Side-chain replacements in a minibinder for a bacterial aldolase domain

A single tryptophan stood out among the mostly aliphatic strand residues of the binding site on the target, a bacterial HpcH/HpaI aldolase/citrate lyase domain-containing protein. The binder was a 65-residue miniprotein. All structures and binding outcomes described here came from computation, and none was measured.

Target sequence: MELRVNRAKQKLANGEIVTIVSGITHPDDIDAVGPLGFDGIWLEGEHGATDASDLGNLTRACDIWGMTSVARINLNEQGLIYRTLDRGAQAIVVPHVNNAAEARNVVEGGKFTPKGKRGMFTSRQGLGVSNYFDSANDQPDVNSSHRGHHRMGKLR

Starting binder sequence: SPPAVFLLRVVSVEELDEDDAEIVRRGRRLLRELNGDDDDDDDDLIHLFQADDEFGDGENMLMLF

Predicted starting complex, target first:
Amino acid sequence: MELRVNRAKQKLANGEIVTIVSGITHPDDIDAVGPLGFDGIWLEGEHGATDASDLGNLTRACDIWGMTSVARINLNEQGLIYRTLDRGAQAIVVPHVNNAAEARNVVEGGKFTPKGKRGMFTSRQGLGVSNYFDSANDQPDVNSSHRGHHRMGKLR
Amino acid sequence: SPPAVFLLRVVSVEELDEDDAEIVRRGRRLLRELNGDDDDDDDDLIHLFQADDEFGDGENMLMLF
């Protein structure tokens, strides 16, 4: 099984406009807007009350309707980044990213080794996905058996 | 594979095609009904974004999976 489709990701990659609804704090309201054709749901954790305890059911409701769950967090902190993703968010918004070093910190929090430092854990979005740690990194599965070490310069 | 990281440009309703404009109109109507509010304040709950390839004062970094 492959990763669940990420509607907003596909559209943004194609230069298309995405339509996203905010102000929702209950999964029943995601269901109410679900038939309308929105691309995503904005889950506000910086200026709103949404946190990791709420995200599981909110992201499940987004998944039911094929809408991208976009979780905004309040801090560029790698632990917060990956625990948010582990609650099923398909996208994360990190505030106050003003230079390349801060952008790299976000990528490190969101990507698995070797591209980042996200803790290697099969979250709900990875259940039943045979190549989850590669596909979550946007990496096709690559054969590394010839070397006995992972690619990226044969580091071991 | 498609890019996973974007800067976002805020898009106005006037840039939408008719299908997206209808989604927005239906969404605004439904949000007003759910919130019990006859005002247009619920119109601010729908956001329109496009990928932006230019750094500016944009502070939000979006990463998608």

That tryptophan, Trp42 of the target, met Phe49 of the binder. The binder's second strand paired with the target's backbone at Val18 and Ile20, and its third strand did so at Ile92 and Val94. Its helix lay against target residues Ala32 to Phe38. Each mutant was compared with the parent sequence, meaning the best design up to that point.

The first mutant was P3E, in the binder's N-terminal loop, where the proline only grazed the target's Lys9 and Ala13. Computed binding went up, and this mutant became the parent sequence. Glu3 formed a salt bridge with the target's Lys115 and a hydrogen bond from its own backbone to Lys111. A flexible, negatively charged side chain probably suited this pair of lysines.

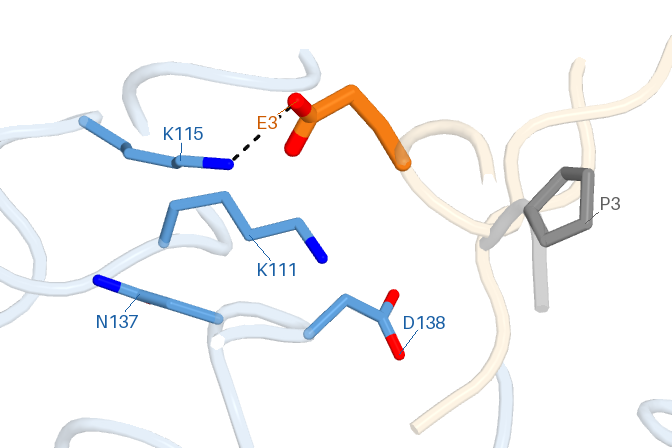
P3E near target Lys111 and Lys115, with the old side chain in gray (overlaid on the new pose), the new one in orange and target residues in blue. In every panel, a dashed line is a polar contact in that particular model; some don't hold up in repeat predictions, and the text doesn't count them.

E3I exchanged that glutamate, with its links to the target's Lys111 and Lys115, for a branched hydrocarbon. Computed binding went down sharply. Ile3 packed on the target's Val107 instead, and the pose shifted, with binder Asn60 gaining a hydrogen bond to target Arg72. These contacts apparently could not make up for losing the lysines.

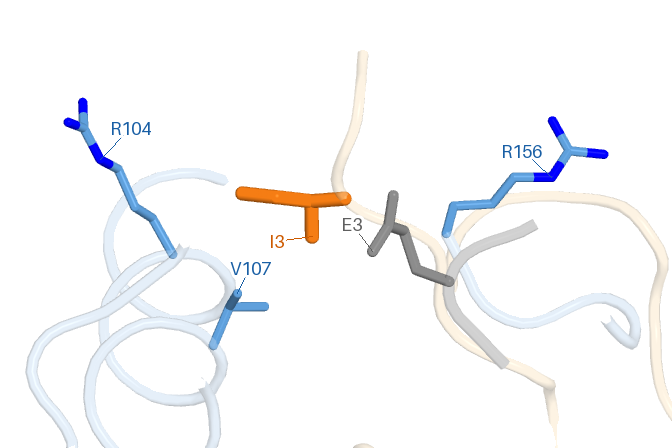
E3I, with the old binder overlaid on the new pose, near target Arg104, Val107 and Arg156.

In P2R+E3L+L30F, the binder's Pro2 had brushed target Asp138, Glu3 had held the lysines, and helical Leu30 had packed on target Ala32, Val33 and Leu36. The combination sent computed binding down. Phe30 kept the same partners and Arg2 hardly reached Asp138, while Leu3 only skimmed Lys111 and Asp138. Loss of the salt bridge was the likeliest cause, as with isoleucine, although the three replacements were not separated.

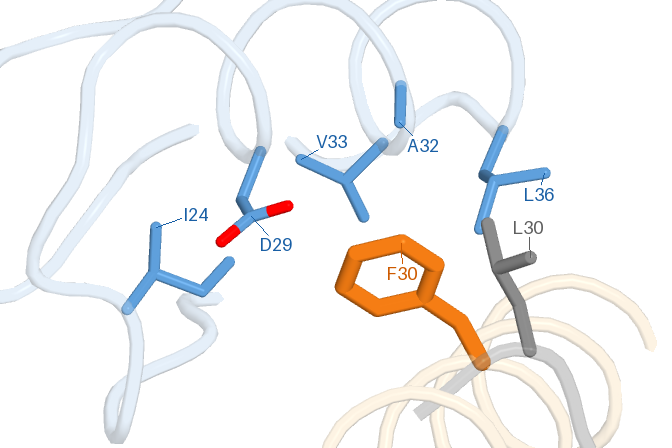
L30F beside target Ala32, Val33 and Leu36.

L48W enlarged a residue of the binder's second strand that rested on target Thr19. A steep fall in computed binding followed. Trp48 still touched Thr19, but the surroundings rearranged: binder Leu16 left target Ile17, and binder Leu8 reached target Trp42 and Val93. The indole ring may have been too bulky to fit without displacing its neighbors.

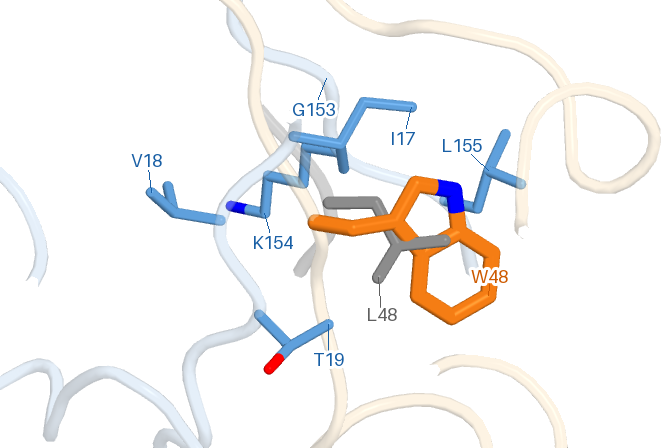
L48W near target Ile17, Val18 and Thr19.

I23T put a hydroxyl group into the binder's helix, where isoleucine packed on target Leu36, Gly37 and Phe38. Computed binding stayed about level, so the parent sequence was kept. Thr23 retained those contacts and hydrogen-bonded to the backbone of Leu36. The polar bond perhaps offset the smaller nonpolar surface.

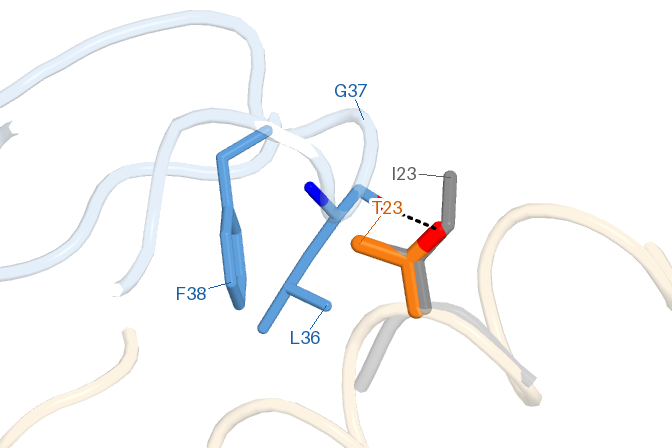
I23T against target Leu36, Gly37 and Phe38.

D57L removed a charge from a binder loop that made only glancing contact with target Asn98. There was no appreciable change in computed binding. Leu57 packed on Asn98, but a polar amide presumably offered little reward for a hydrophobic side chain.

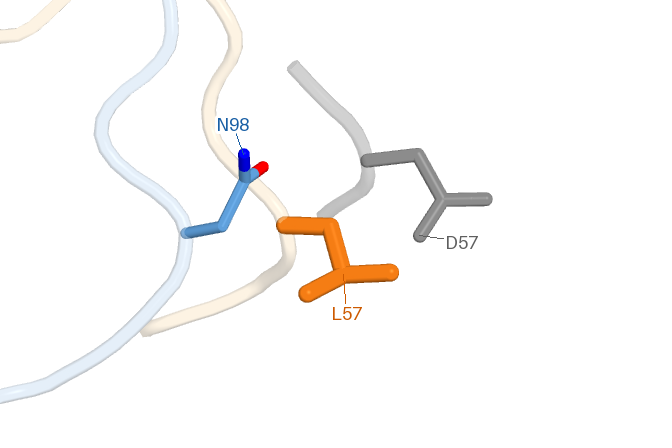
D57L next to target Asn98.

L45K+M61L+F65M altered three binder residues that made backbone hydrogen bonds to the target. Leu45 lay on target Ser22, and Met61 packed on Val97, Ala103 and Val106. The terminal Phe65 touched target Leu85, Gln90, Gly110, Lys111 and Ala136. Computed binding went up, and all three replacements entered the parent sequence.

The backbone bonds survived. Lys45 extended to target Gly23, Leu61 kept the methionine's partners, and Met65 packed on just Leu85 and Gln90. Binder Phe55 also settled on target Val97. Lysine might have suited the acidic binder loop preceding it, and leucine the nonpolar patch, but no single replacement could be credited.

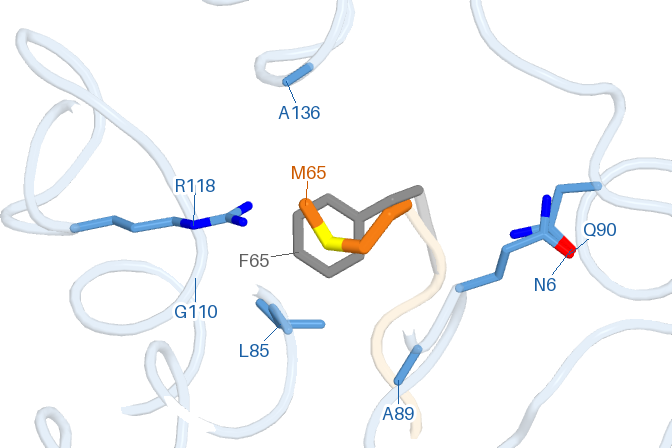
F65M among target Asn6, Leu85, Gln90, Gly110 and Ala136.

M65W placed a large ring at the binder's C-terminus, where methionine packed on target Leu85 and Gln90. Computed binding scarcely moved. Trp65 reached target Ala91, Ile92, Gly110 and Ala136 and hydrogen-bonded to the Gly110 backbone, but binder Met63 lost its packing on Ile92 and Gly110. The tryptophan seemed to take over space that its neighbor had already filled.

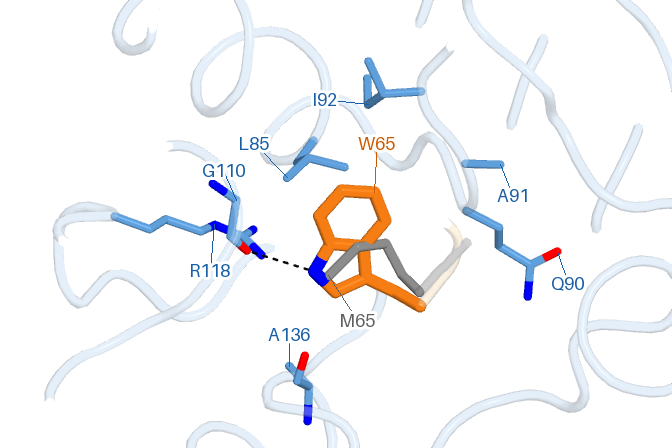
M65W with target Leu85, Ile92, Gly110 and Ala136.

The next mutant was A4R+V11I+I23E. The binder's Ala4 had packed on target Lys9, Val11 on Ile17, and Ile23 on Gly37 and Phe38. Here computed binding went down by a wide margin. Ile11 kept its partner, but Arg4 barely reached target Asp138 and Glu23 had no steady contact. Binder Lys45 also lost some of its hold on target Ser22. Arginine near a lysine, or glutamate on a nonpolar surface, could each have been costly, and the blame could not be divided.

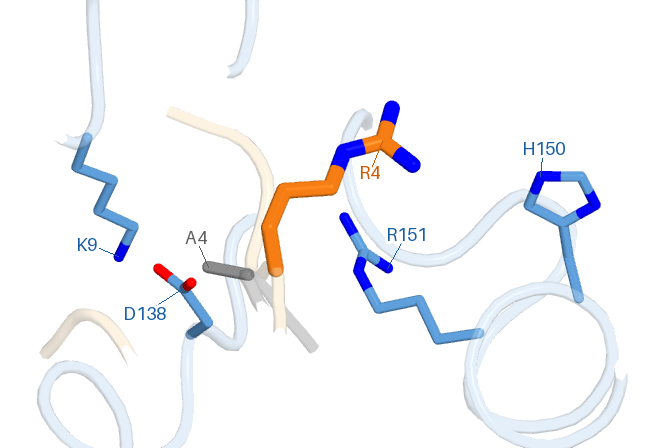
A4R near target Lys9 and Asp138.

F49I+L62I+L64S changed the binder's second and third strands. Phe49 had packed on target Ile20 and Trp42, Leu62 on Val93, and Leu64 on Ala8, Lys9 and Ala91. The net effect on computed binding was negligible. Ile49 kept its backbone pairing but gave up Trp42, which binder His47 now touched. Ile62 spread to target Leu12 and Ala91, and Ser64 packed on Lys9 and hydrogen-bonded to Asn6. Gains and losses may have canceled.

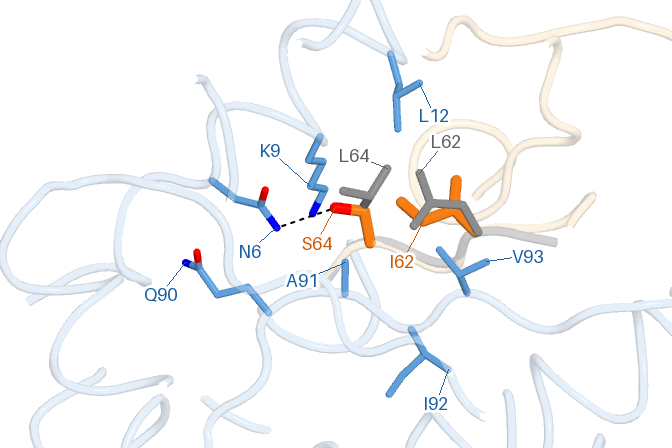
L64S and L62I near target Asn6, Lys9, Leu12, Ala91 and Val93.

L64A on its own shortened the binder leucine that lay against target Ala8, Lys9 and Ala91. With this replacement computed binding went up, and it was carried forward. Ala64 touched only Lys9, yet binder Leu62 now packed on target Leu12 and Ala91, and binder Leu8 also reached Leu12. The smaller residue probably let its neighbors sit closer. Serine had made similar room without a net gain, possibly because of its polarity or the replacements accompanying it.

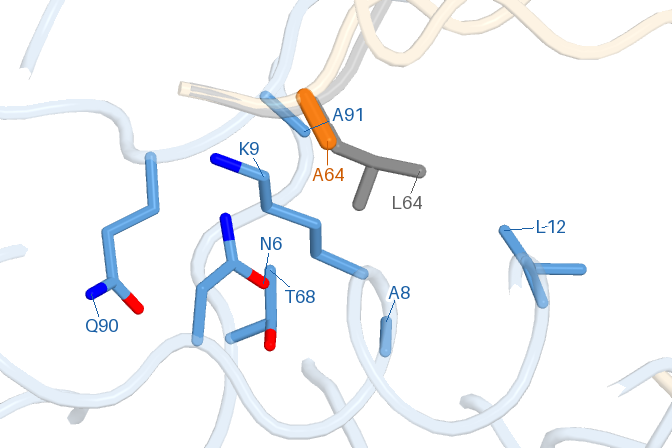
L64A beside target Ala8, Lys9, Leu12 and Ala91.

F6Y added a hydroxyl to the ring in the binder's first strand that covered target Leu12 and Ala13. Computed binding held steady. Tyr6 covered the same residues and found no hydrogen-bond partner on the target, while binder Ala4 and Leu8 lost their contacts with target Lys9 and Leu12. The shared ring appeared to be what mattered.

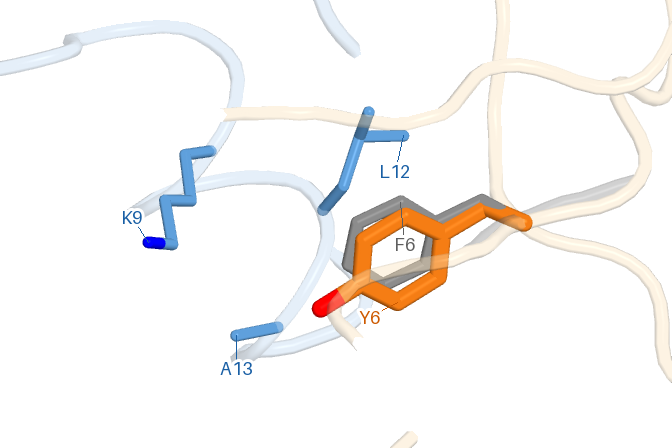
F6Y over target Lys9, Leu12 and Ala13.

I23T was then made in the updated parent sequence, where the binder's isoleucine packed on target Gly37 and Phe38. The mutant matched its parent in computed binding. Thr23 again kept that packing and bonded to the backbone of target Leu36, suggesting that either uncharged, branched residue fitted here.

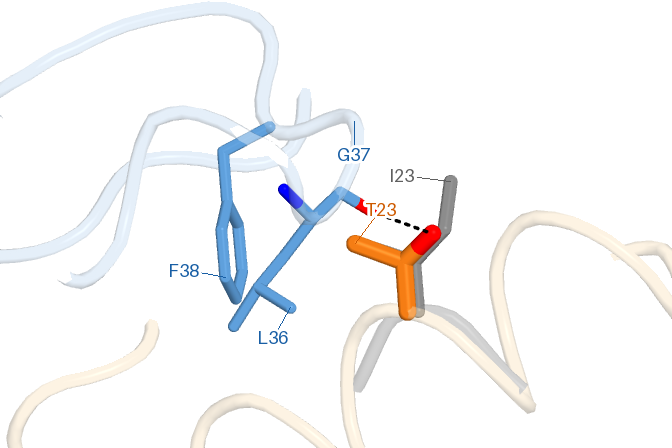
I23T in the updated binder, beside target Leu36, Gly37 and Phe38.

D57L+E59W+N60V remodeled the approach to the binder's third strand. Asp57 had grazed target Asn98, Glu59 had paired with the backbone of His96 and Val97, and Asn60 had packed on Val93. Computed binding was essentially unaltered.

The strand, however, slipped by one residue. Binder Gly58 took over the pairing with target His96 and Val97, Val60 paired with Val94, and Leu62 with Ile92. Trp59 packed on target Trp42 and Val93, Leu57 had no steady contact, and binder Glu3 lost its bond to target Lys111. Since backbone pairing depends little on side-chain identity, the new register could plausibly serve as well as the old.

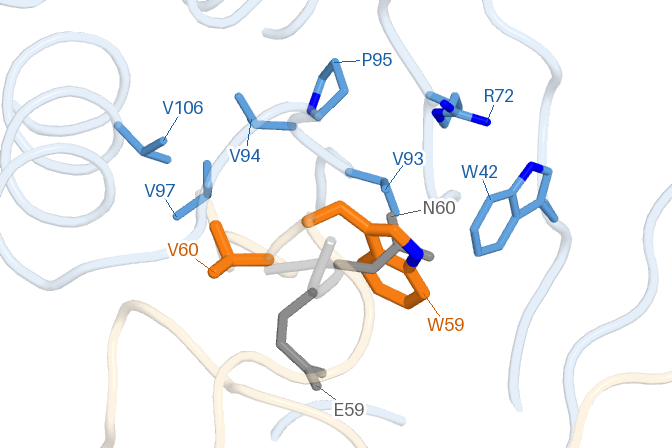
E59W and N60V with target Trp42, Val93, Val94, Val97 and Val106.

E59D shortened the binder residue whose backbone paired with target His96 and Val97. Computed binding went neither up nor down to any real degree. Asp59 made the same backbone bonds, which probably made side-chain length unimportant, although binder Phe55 lost touch with target Ala103.

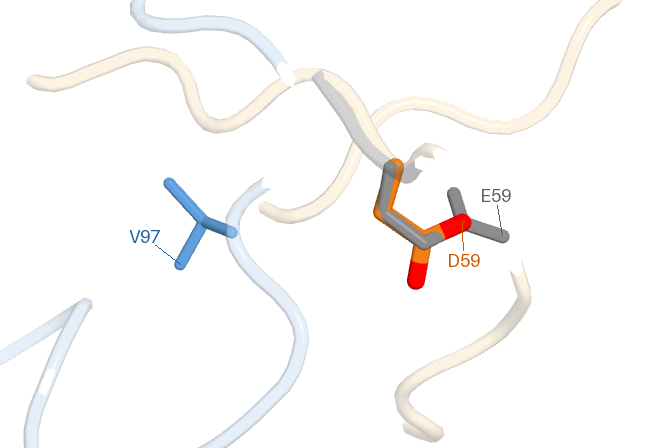
E59D next to target Val97.

In F6Y+E18A+I23T, the binder's Phe6 had covered target Leu12 and Ala13, Ile23 had packed on Gly37 and Phe38, and helical Glu18 had lacked a steady contact. The result was about the same computed binding. Tyr6 and Thr23 behaved much as they had separately, and Ala18 remained off the target. A new salt bridge between binder Asp20 and target Lys11 brought no evident net benefit.

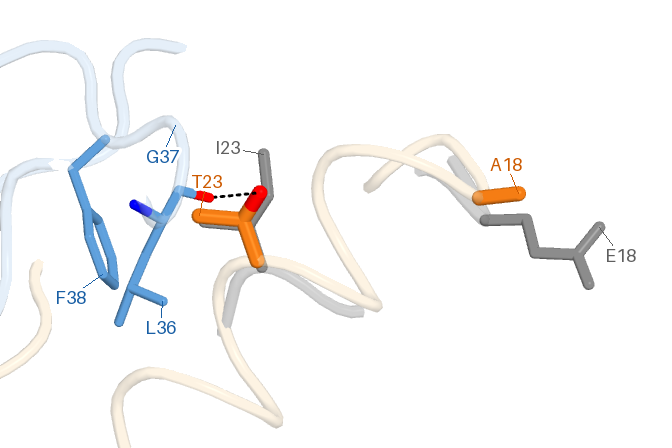
I23T and E18A, shown with target Leu36, Gly37 and Phe38.

M65F restored the binder's original terminal residue in place of a methionine that now packed on target Leu85, Gln90 and Ala136. Little difference emerged in computed binding. Phe65 added contacts with target Gly110 and Lys111 and kept the backbone bonds to Asn6 and Gln90. This suggested that the earlier gain from L45K+M61L+F65M owed little to position 65.

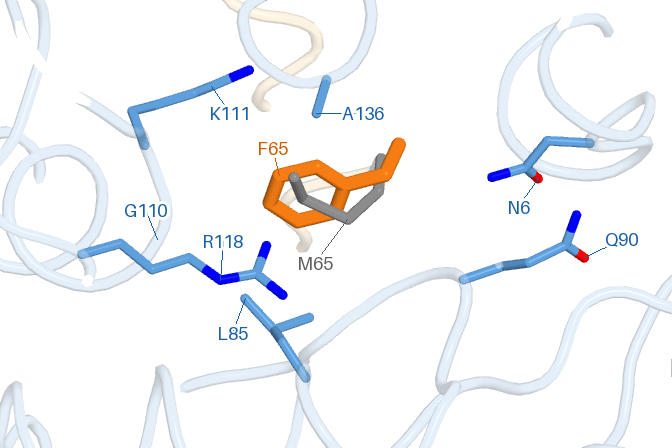
M65F among target Leu85, Gln90, Gly110, Lys111 and Ala136.

V13D introduced a charge at a binder loop position with no steady target contact. It left computed binding much as it was. Asp13 did not engage the target either, as expected of a residue outside the interface.

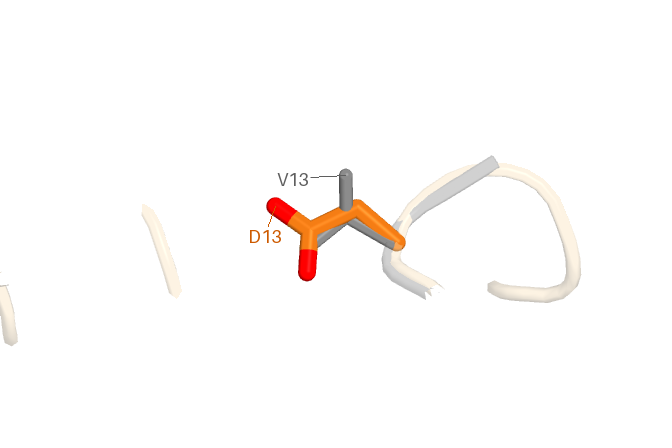
V13D, with no target residue close enough to be drawn.

The best design overall was therefore the parent sequence established by L64A, carrying P3E+L45K+M61L+L64A+F65M. Its computed binding was far above that of the starting binder, and its interface was predicted with confidence.

Final binder sequence: SPEAVFLLRVVSVEELDEDDAEIVRRGRRLLRELNGDDDDDDDDKIHLFQADDEFGDGENLLMAM

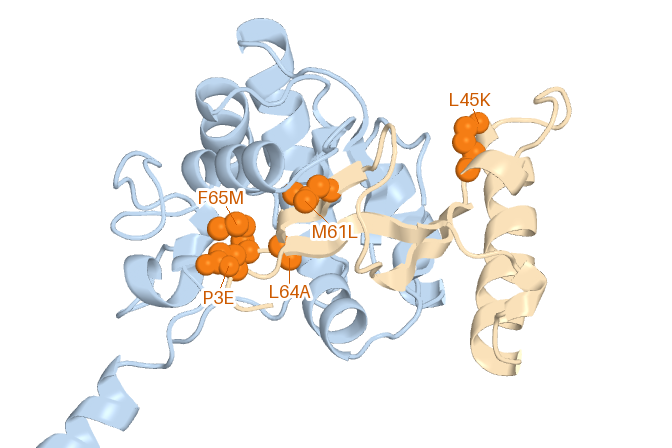
The whole final complex, with the target in pale blue, the binder in pale orange and the side chains that differ from the start as orange spheres.

For this target, the predictions favored a binder built on backbone pairing. Binder residues 45, 47 and 49 paired with target Ser22, Ile20 and Val18, and residues 59, 61, 63 and 65 paired along the stretch from target Val97 back to Gln90. Nonpolar side chains filled in around this frame: an aromatic ring at binder position 6 over target Leu12 and Ala13, Leu30 against the target helix bearing Val33, Phe49 by Trp42, and Leu61 on Val97, Ala103 and Val106.

The clearest predicted preferences were for glutamate at binder position 3, facing target Lys115, and for alanine at position 64, leaving room for Leu62. Lys45 and Leu61 were favored only as part of a group. Position 23 accepted isoleucine or threonine, and position 65 accepted methionine, phenylalanine or tryptophan, with no reward for extra bulk. The predictions argued against isoleucine or leucine at position 3 and tryptophan at position 48 and, less certainly, against charged residues at positions 4 and 23.